# Mutations in an antibody Fv against a Streptomyces acyl carrier protein

The target is an acyl carrier protein from Streptomyces: MTVPTVPTREEIVAQLAEILHEVAGVVPAEVTEEKSLVEELDVDSLAMAEVIVVAEERFGIELPEEEMKDMRTVLDIVIRVEKRAAS

The starting Fv, numbered sequentially along each chain, is: VH: QVQLVQSGAEVKKPGASVKVSCKASGYTFTNSRINWVRQAPGQGLEWMGWINTFLLNTNYAQKVQGRVTMTADTSTSTAYMDLRSLRSDDTAVYYCARTNFYPSESLSGYMDVWGQGTTVTVSS VL: DIVMTQTPLSLSVTPGQPASISCKSSQSLLYIPGIYKLYWYLQKPGQPPQLLIYEASNRFSGVPDRFSGSGSGTDFTLKISRVEAEDVGIYYCMQYRKLKSTFGQGTKVEIK

Co-folded model of the target and the binder:
């Protein structure tokens, strides 16, 4: 049993799925870490900017705008969230 | 009902430390931030920092950076604020306050539920 | 840090008359178009603060409609259309931009 001091990757994906649903209308059940945000989840560039802004607020982290081009999949966002979780 | 209940009053000498607890009930603790706000006698509100109860990361006001540690125990739904190297000007009422991340309020940043306050007195 | 400046610091109001409180920030509080990270709280005597207005102009649940917030950019206003005895206390504006908060100095409102 993991100590619940830091969320699992699955828990982070679930939170991100809620954000994608709220901002871009993505069906949460379709969100898995390997999914492409644009090509598979149909998140356009405006919605993508809003997703990043909401994720920063929800997780209490900074996601630099210049890194947006490197955030192609759900996993790309997840690893950035994981790096900023407490150790 | 949603509640934040804080630990009791503390009297400390300069140079000591104090740890205030904030026990949450009535909601999903890990879907929130817990803010700490203090108020010196006759003075205004001063934000000290928050802890995100999901990622357990923190953000501190510059004035207290280096002297404060905010933690949370998710198994007891309790947040803690530890302030070290106390000075007389740390005498204040310390509040905890919740920012809730319910999905329908994704852009909220407000403090909707507050604890009752904990008086900390630092005197020689 | 973003500095929040309230005026006036004290306000004495005849019951039933309007009151207006100004809050100015040292930087724009614009978050995304139409959304300002500006909040108003009331602290009644002997009580913890309570939320009145979020995102500059939205009344929180249960707040009477005599309270209204307005403003944009760096300049924000809280108005009470008809001050009642229960409105006595200290009003604070607060910003929450860039993951940190700061409060204004507070405005004490009392009935004369």
């Amino acid at each position: 049993m993991t100590v619940p001091t830091v969320p699992t990757r699955e828990e982070i994906v679930a939170q991100l799925a809620e954000i994608l649903h709220e901002v871009a209308g993505v069906v949460p059940a379709e969100v898995t870490e390997e999914k492409s945000l644009v090509e598979e989840l149909d998140v356009d560039s405006l919605a993508m900017a809003e997703v990043i802004v909401v994720a920063e607020e929800r997780f209490g982290i900074e996601l630099p705008e210049e890194e947006m081009k490197d955030m192609r999949t759900v996993l790309d966002i997840v690893i950035r969230v994981e790096k900023r979780a407490a150790s | 009902q949603v509640q934040l209940v804080q630990s009791g009053a503390e009297v400390k000498k300069p140079g000591a430390s104090v740890k205030v607890s904030c026990k949450a009930s009535g909601y999903t603790f890990t879907n929130s931030r817990i803010n700490w706000v203090r108020q010196a006698p006759g003075q205004g509100l001063e934000w000290m920092g928050w802890i995100n109860t999901f990622l357990l990361n923190t953000n501190y006001a510059q004035k207290v950076q280096g002297r404060v540690t905010m933690t949370a125990d998710t198994s007891t739904s309790t947040a803690y604020m530890d302030l070290r190297s106390l000075r007389s000007d740390d005498t204040a009422v310390y509040y905890c306050a919740r920012t809730n991340f319910y999905p329908s309020e994704s852009l909220s940043g407000y403090m909707d539920v507050w604890g009752q306050g904990t008086t900390v007195t630092v005197s020689s | 840090d973003i500095v929040m400046t309230q005026t006036p610091l004290s306000l004495s109001v005849t019951p039933g008359q309007p009151a207006s409180i100004s809050c100015k920030s040292s930087q724009s509080l614009l978050y995304i178009p139409g959304i300002y990270k500006l909040y108003w709280y009331l602290q009644k005597p002997g009580q913890p603060p309570q939320l009145l207005i979020y995102e500059a102009s939205n009344r929180f649940s249960g707040v009477p409609d005599r309270f209204s917030g307005s403003g944009s950019g760096t300049d924000f206003t809280l108005k009470i259309s008809r001050v009642e005895a229960e409105d006595v206390g200290i009003y604070y504006c607060m910003q929450y931009r860039k993951l940190k908060s700061t409060f204004g100095q507070g405005t004490k409102v009392e009935i004369k």

All structures and binding effects here are computational estimates that await experimental testing.

## Heavy-chain L55H

Heavy-chain L55, in CDR-H2, rests against target P7, F59, V81 and A85 and shares a backbone hydrogen bond with A86. Histidine here is predicted to be strongly deleterious. The mutant has no reliably modelled complex, perhaps because a polar ring is costly to bury in this hydrophobic patch.

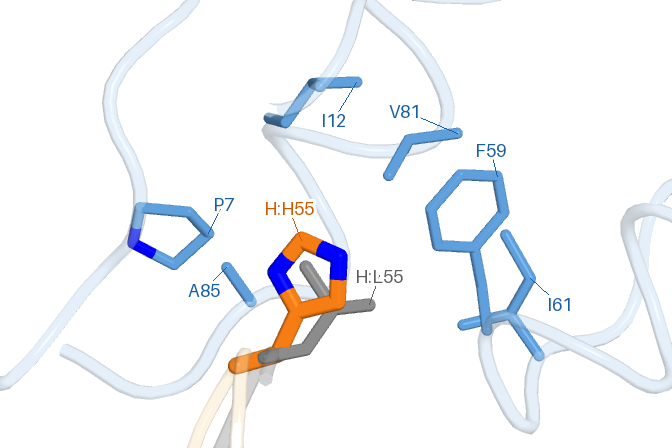
Heavy-chain L55H overlaid on the baseline pose, with the old side chain gray, the new one orange, and target residues including P7, F59 and V81 blue. These views use one predicted model apiece and draw its polar contacts as dashes; a bond that most other predictions lack is treated as absent in the text.

## Heavy-chain S106Y and light-chain I32V/L99I

Heavy-chain S106 hydrogen-bonds to target E22 and touches V54, while light-chain I32 meets target V53 and light-chain L99 covers target G60 and I61. The mutant is a poorer predicted binder. The tyrosine keeps V54 but loses the hydrogen bond, and both light-chain replacements only graze the target. Any of these losses could contribute.

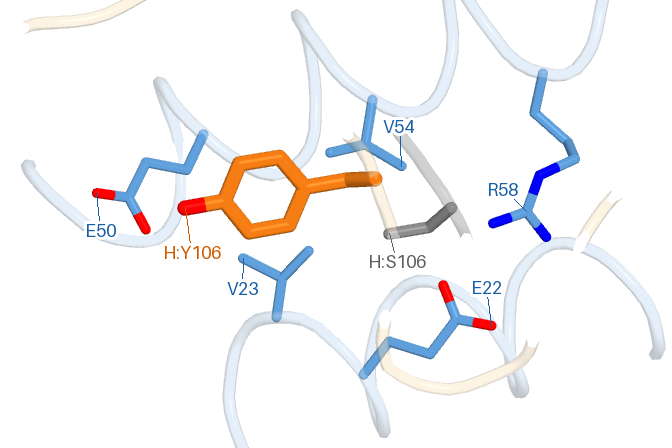
Heavy-chain S106Y near target E22 and V54.

## Heavy-chain N57Q

Heavy-chain N57 hydrogen-bonds to the target backbone at F59 and G60. With glutamine, predicted affinity is far lower, and no dependable pose emerges. The amide is retained, so the extra methylene probably displaces it from backbone partners that cannot easily follow.

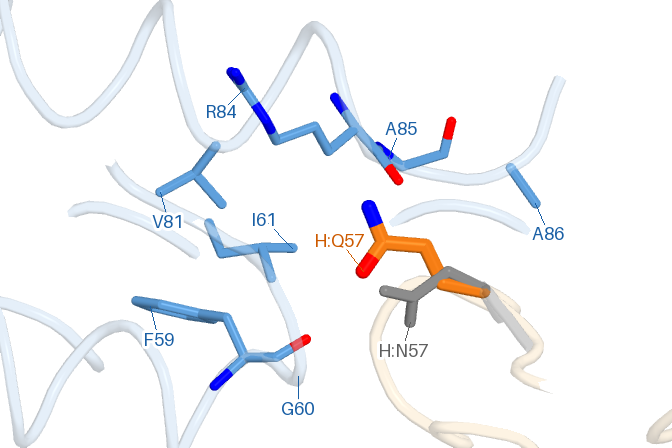
Heavy-chain N57Q overlaid on the baseline pose beside target F59 and G60.

## Heavy-chain L55S/L56G/Y102F

Heavy-chain L55 occupies the target's hydrophobic patch, its neighbor L56 touches target T5, and heavy-chain Y102 has no stable contact. The combination is computed to be highly unfavorable. The complex cannot be placed with confidence; a hydroxyl in the nonpolar patch is one possible cause.

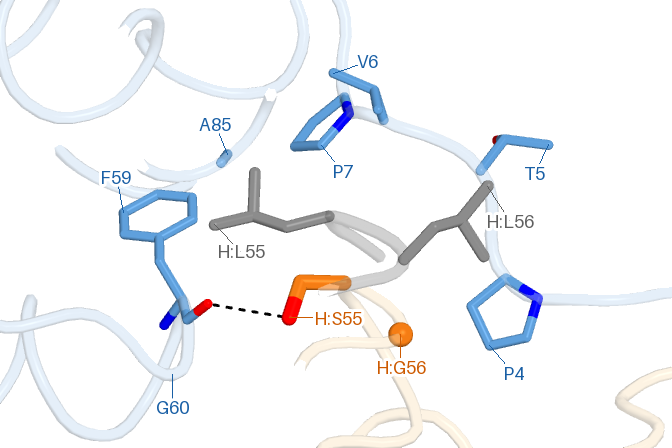
Heavy-chain L55S/L56G near target T5, P7 and F59.

## Heavy-chain F101Y

Heavy-chain F101, in CDR-H3, lies against target R58. Tyrosine is predicted to be roughly neutral and is not adopted. Its ring makes the same contact, suggesting that the hydroxyl adds little.

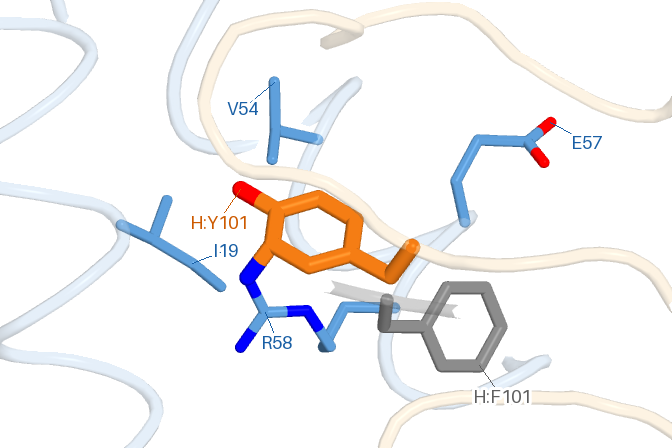
Heavy-chain F101Y beside target R58.

## Heavy-chain F101P

Proline replaces the same heavy-chain ring beside target R58, and the modelled interaction gets weaker. The new residue scarcely reaches R58, and heavy-chain N57 loses its hydrogen bond to target F59, although heavy-chain N52 gains packing there. An aromatic face seems to suit the long arginine side chain better.

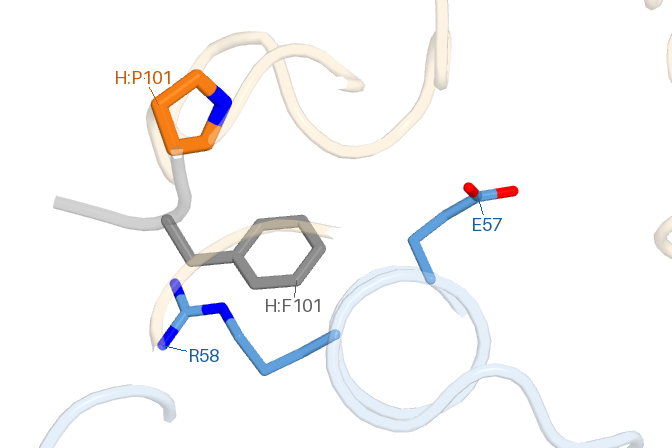
Heavy-chain F101P with target E57 and R58.

## Heavy-chain L55F/L56I and light-chain Y31L

The heavy-chain leucines contact the target's hydrophobic patch and T5, and light-chain Y31 touches target V53. Predicted affinity is lower for this mutant. The phenylalanine additionally reaches target I12 but lacks the A86 backbone bond, the isoleucine only brushes T5, and the new leucine meets V53 and E57. Light-chain I32 moves from target V53 to E50, and heavy-chain R33 loses its salt bridge to target E57. The polar losses may outweigh the added packing.

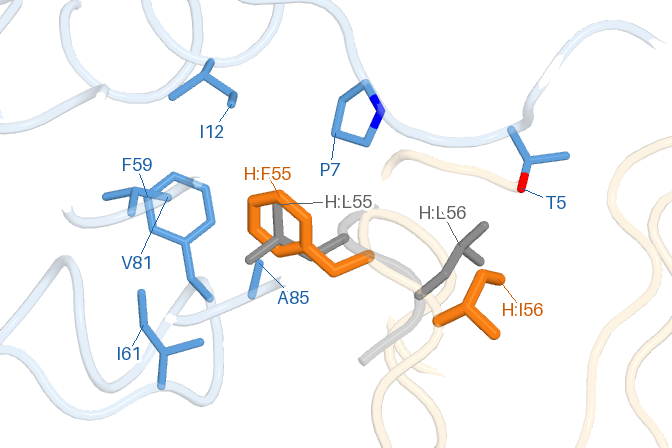
Heavy-chain L55F/L56I near target T5, P7, I12 and F59.

## Heavy-chain L55F/G109P and light-chain Y31R

Heavy-chain L55 sits in the hydrophobic patch, heavy-chain G109 grazes target E57, and light-chain Y31 contacts target V53. Predicted affinity is about unchanged, so the baseline stays. In a shifted pose, the proline meets E57, and the arginine adds a salt bridge to target E56 and a hydrogen bond to the L63 backbone. The phenylalanine retains only target P7 and F59, and heavy-chain F54 loses packing, so gains and losses plausibly cancel.

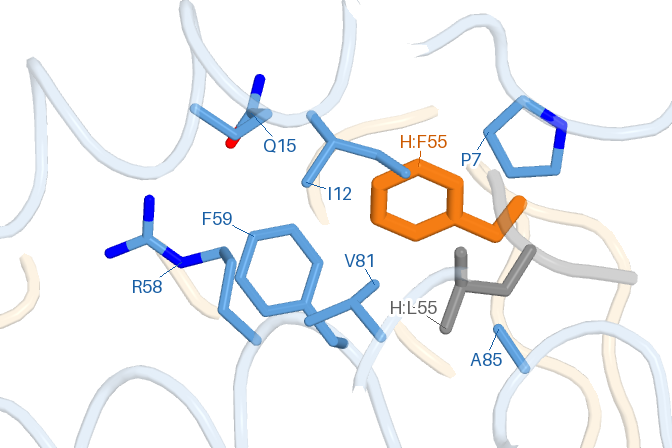
Heavy-chain L55F with target P7, F59 and V81.

## Heavy-chain L55F/E105G and light-chain K98H

Heavy-chain L55 engages the patch around target F59, whereas heavy-chain E105 and light-chain K98 have no lasting contacts. This mutant is a much poorer predicted binder. Without a trustworthy pose, contacts cannot explain the result.

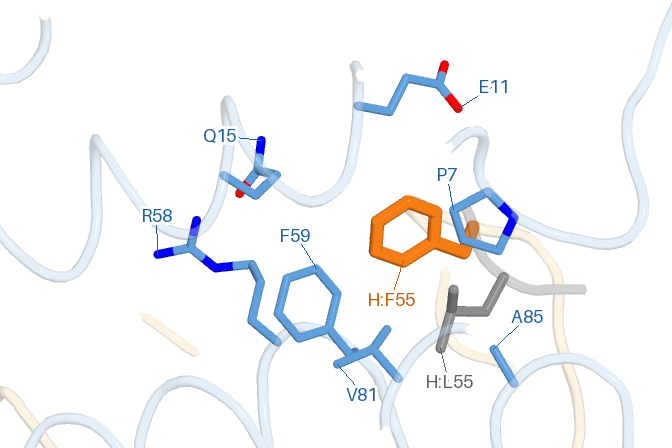
Heavy-chain L55F near target P7, Q15 and F59.

## Heavy-chain T53L/L107I and light-chain Y96R

Heavy-chain T53 has no consistent contact, heavy-chain L107 touches target V54, and light-chain Y96 lies against target E57. The set is computed to be favorable and becomes the baseline. The arginine forms a salt bridge with E57, the isoleucine keeps V54, and the leucine remains unengaged. Charge pairing is the likeliest explanation, although no mutant isolates it.

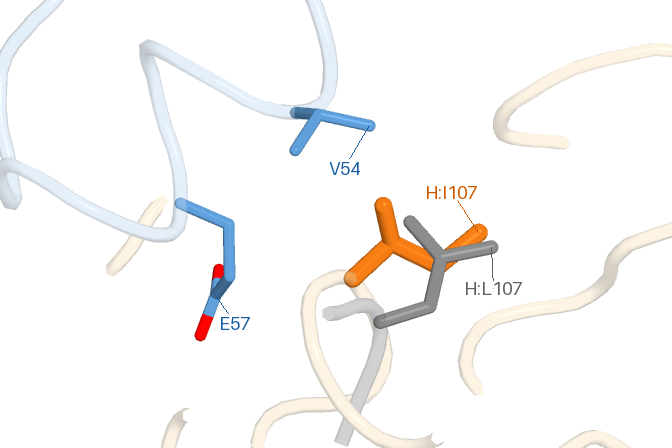
Heavy-chain L107I beside target V54 and E57.

## Heavy-chain L55F

Heavy-chain L55, still in the hydrophobic patch and bonded to target A86, now changes alone. Phenylalanine is predicted to be deleterious. It keeps the leucine's packing partners but loses the backbone bond, and heavy-chain F54 leaves target I12. Despite new contacts from heavy-chain N52 and light-chain I32, the larger ring appears to seat the loop less well.

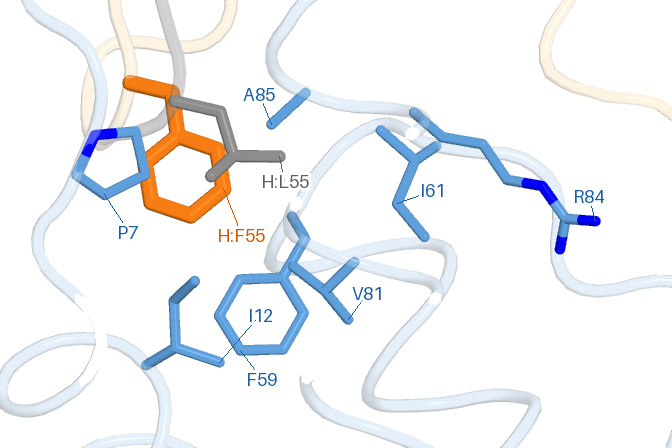
Heavy-chain L55F among target P7, F59, V81 and A85.

## Heavy-chain N57P/F101Y/G109Y

Heavy-chain N57 bonds to the backbone of target F59 and G60, while heavy-chain F101 and G109 lie by target R58 and E57, respectively. The modelled interaction gets far weaker, leaving no reliable pose. Proline cannot supply the amide's hydrogen bonds and is a likely culprit, though the bulk of G109Y may also matter.

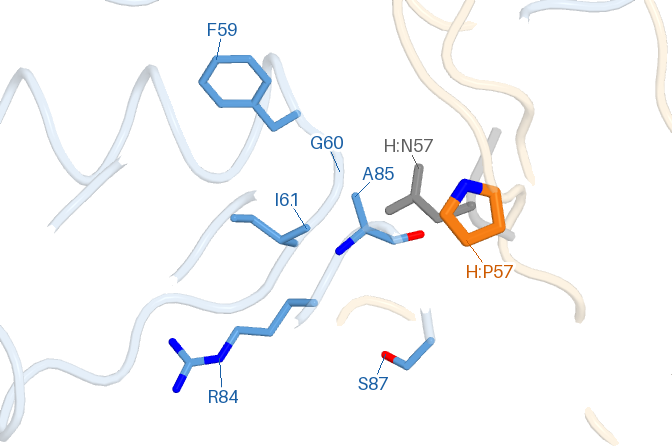
Heavy-chain N57P near target F59 and G60.

## Heavy-chain R33K

Heavy-chain R33, in CDR-H1, forms a salt bridge with target E57 and hydrogen-bonds to its backbone. Predicted affinity is higher with lysine, which is carried forward. It preserves both interactions and adds packing against E57, as does light-chain R96, while heavy-chain N52 gains a bond to the target F59 backbone. The smaller cationic group may fit this crowded site better.

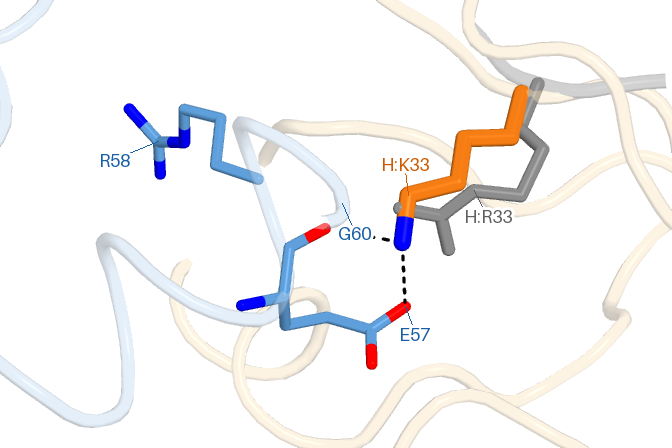
Heavy-chain R33K with target E57, R58 and G60.

## Heavy-chain K33I/Y102F/G109K

Heavy-chain K33 pairs with target E57, which heavy-chain G109 grazes; in this baseline, heavy-chain Y102 hydrogen-bonds to target Q15 and touches E22. The mutations are computed to be strongly unfavorable. The isoleucine hardly reaches E57, the phenylalanine disengages, and heavy-chain F101 loses a backbone hydrogen bond to target R58. A salt bridge from the new lysine to target E22 apparently cannot compensate.

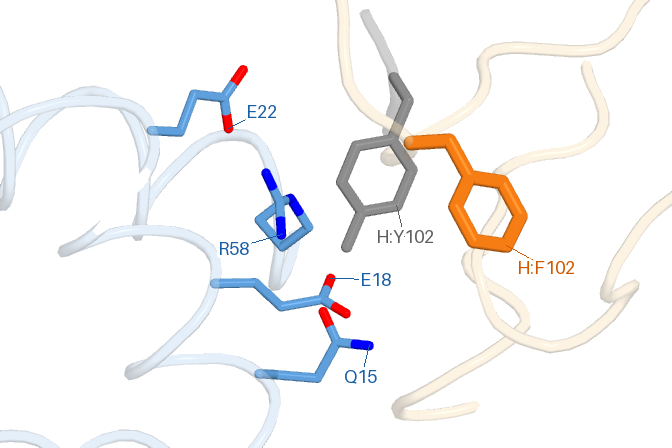
Heavy-chain Y102F near target Q15, E18 and E22.

## Heavy-chain L55G/L56G/E105G

Heavy-chain L55 fills the hydrophobic patch, heavy-chain L56 touches target P4 and T5, and heavy-chain E105 lacks a steady partner. The mutant is a better predicted binder and becomes the baseline. The CDR-H2 glycines only skim target P4 to P7, but heavy-chain N57 now meets target A85, and heavy-chain framework residues A72 and D73 reach target P4 and M1. The heavy-chain G105 backbone hydrogen-bonds to target E22.

Removing the leucines may let the target's N-terminus settle against the framework, and removing the glutamate may relieve repulsion near E22. These contributions cannot be separated.

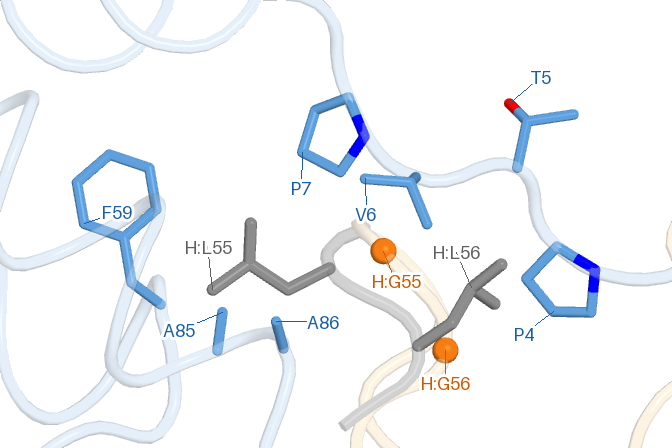
Heavy-chain L55G/L56G beside target P4, T5, V6 and P7.

## Heavy-chain N52T/L53Y and light-chain L99R

Heavy-chain N52 bonds to the backbone of target R58 and F59, heavy-chain L53 brushes target P4, and light-chain L99 covers target G60 and I61. Predicted affinity is much lower, and the binding geometry is uncertain. Losing the asparagine's hydrogen bonds is a plausible cause, but either accompanying mutation could contribute.

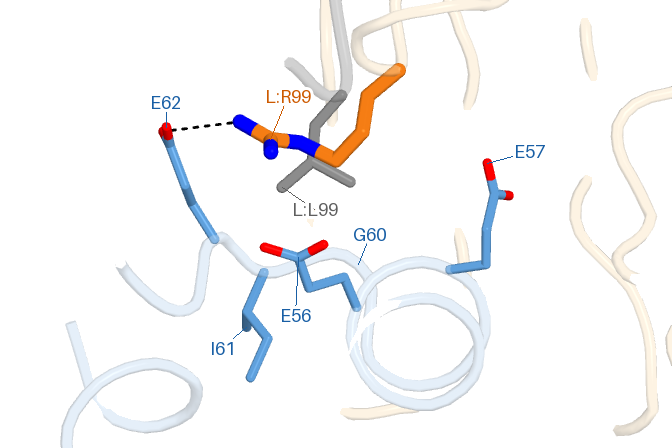
Light-chain L99R near target G60, I61 and E62.

## Heavy-chain G55F/F101Y/S104Y

Heavy-chain G55 skims target P4 to P7, heavy-chain F101 holds target R58 through packing and a backbone hydrogen bond, and heavy-chain S104 grazes target E22. Together the mutations are predicted to be severely deleterious. The phenylalanine enters the hydrophobic patch and the tyrosines contact R58 and E22, yet heavy-chain F54 loses target E11 and heavy-chain T74 loses a bond to target T2. Restored bulk in CDR-H2 may disturb the fit of the target's N-terminus.

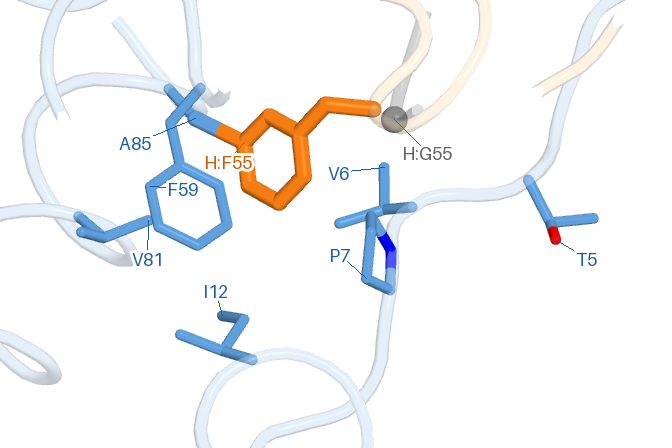
Heavy-chain G55F among target P7, I12, V81 and A85.

## Heavy-chain Y102R and light-chain Y31W/L99F

Heavy-chain Y102 now hydrogen-bonds to target E18. Light-chain Y31 touches target V53 and hydrogen-bonds to E56, and light-chain L99 rests on target G60 and I61. With these mutations the modelled interaction gets weaker. The arginine forms a salt bridge with E18, the phenylalanine extends to target E62, and target Q15 gains heavy-chain contacts, but the tryptophan lacks the E56 hydrogen bond. That loss may matter, though the contacts do not clearly explain the outcome.

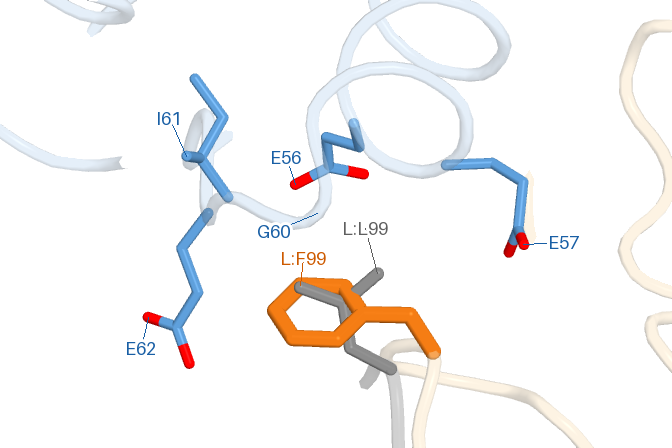
Light-chain L99F beside target G60, I61 and E62.

## What the target wants from a binder

The best design combines heavy-chain R33K/T53L/L55G/L56G/E105G/L107I with light-chain Y96R and is a far better predicted binder than the starting Fv.

Its sequence is: VH: QVQLVQSGAEVKKPGASVKVSCKASGYTFTNSKINWVRQAPGQGLEWMGWINLFGGNTNYAQKVQGRVTMTADTSTSTAYMDLRSLRSDDTAVYYCARTNFYPSGSISGYMDVWGQGTTVTVSS VL: DIVMTQTPLSLSVTPGQPASISCKSSQSLLYIPGIYKLYWYLQKPGQPPQLLIYEASNRFSGVPDRFSGSGSGTDFTLKISRVEAEDVGIYYCMQRRKLKSTFGQGTKVEIK

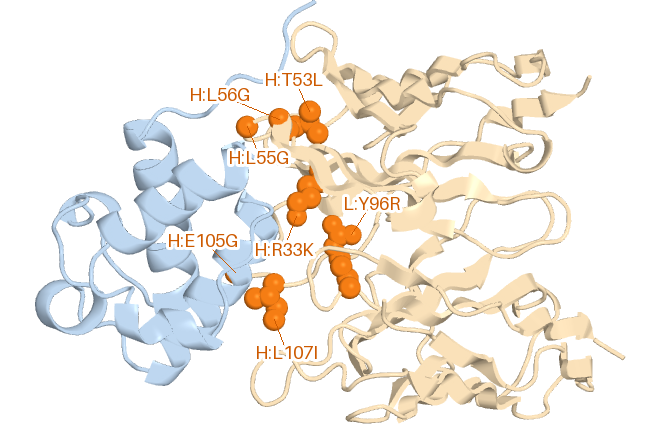
The final complex, with the target pale blue, the binder pale orange, and side chains that differ from the start as orange spheres.

The predictions favor positive charge around target E57, supplied by heavy-chain K33 and light-chain K37 and R96. Lysine is preferred to arginine at heavy-chain position 33, the only gain traced to a single mutation. The target backbone from R58 to G60 suits the short amides of heavy-chain N52 and N57, while R58 favors an aromatic ring, phenylalanine or tyrosine, at heavy-chain position 101.

Nonpolar contacts surround this center. Heavy-chain I107 and light-chain I32 cover the target helix around V53, heavy-chain W50 and light-chain L99 meet target G60, and heavy-chain F54 lies against target P7 and F59. At the edges, target E18, E22 and E56 accept hydrogen bonds from heavy-chain Y102, the heavy-chain G105 backbone and light-chain Y31, respectively. Glycines at heavy-chain positions 55 and 56 are favored in combination with E105G, with the framework contacting the target's N-terminus.

The predictions argue against histidine or phenylalanine at heavy-chain position 55, proline at 101, and replacement of heavy-chain N57. They also disfavor combinations that give up a salt bridge to target E57. Added contacts alone are a poor guide, since larger side chains often gain packing while hydrogen bonds are lost and predicted affinity falls.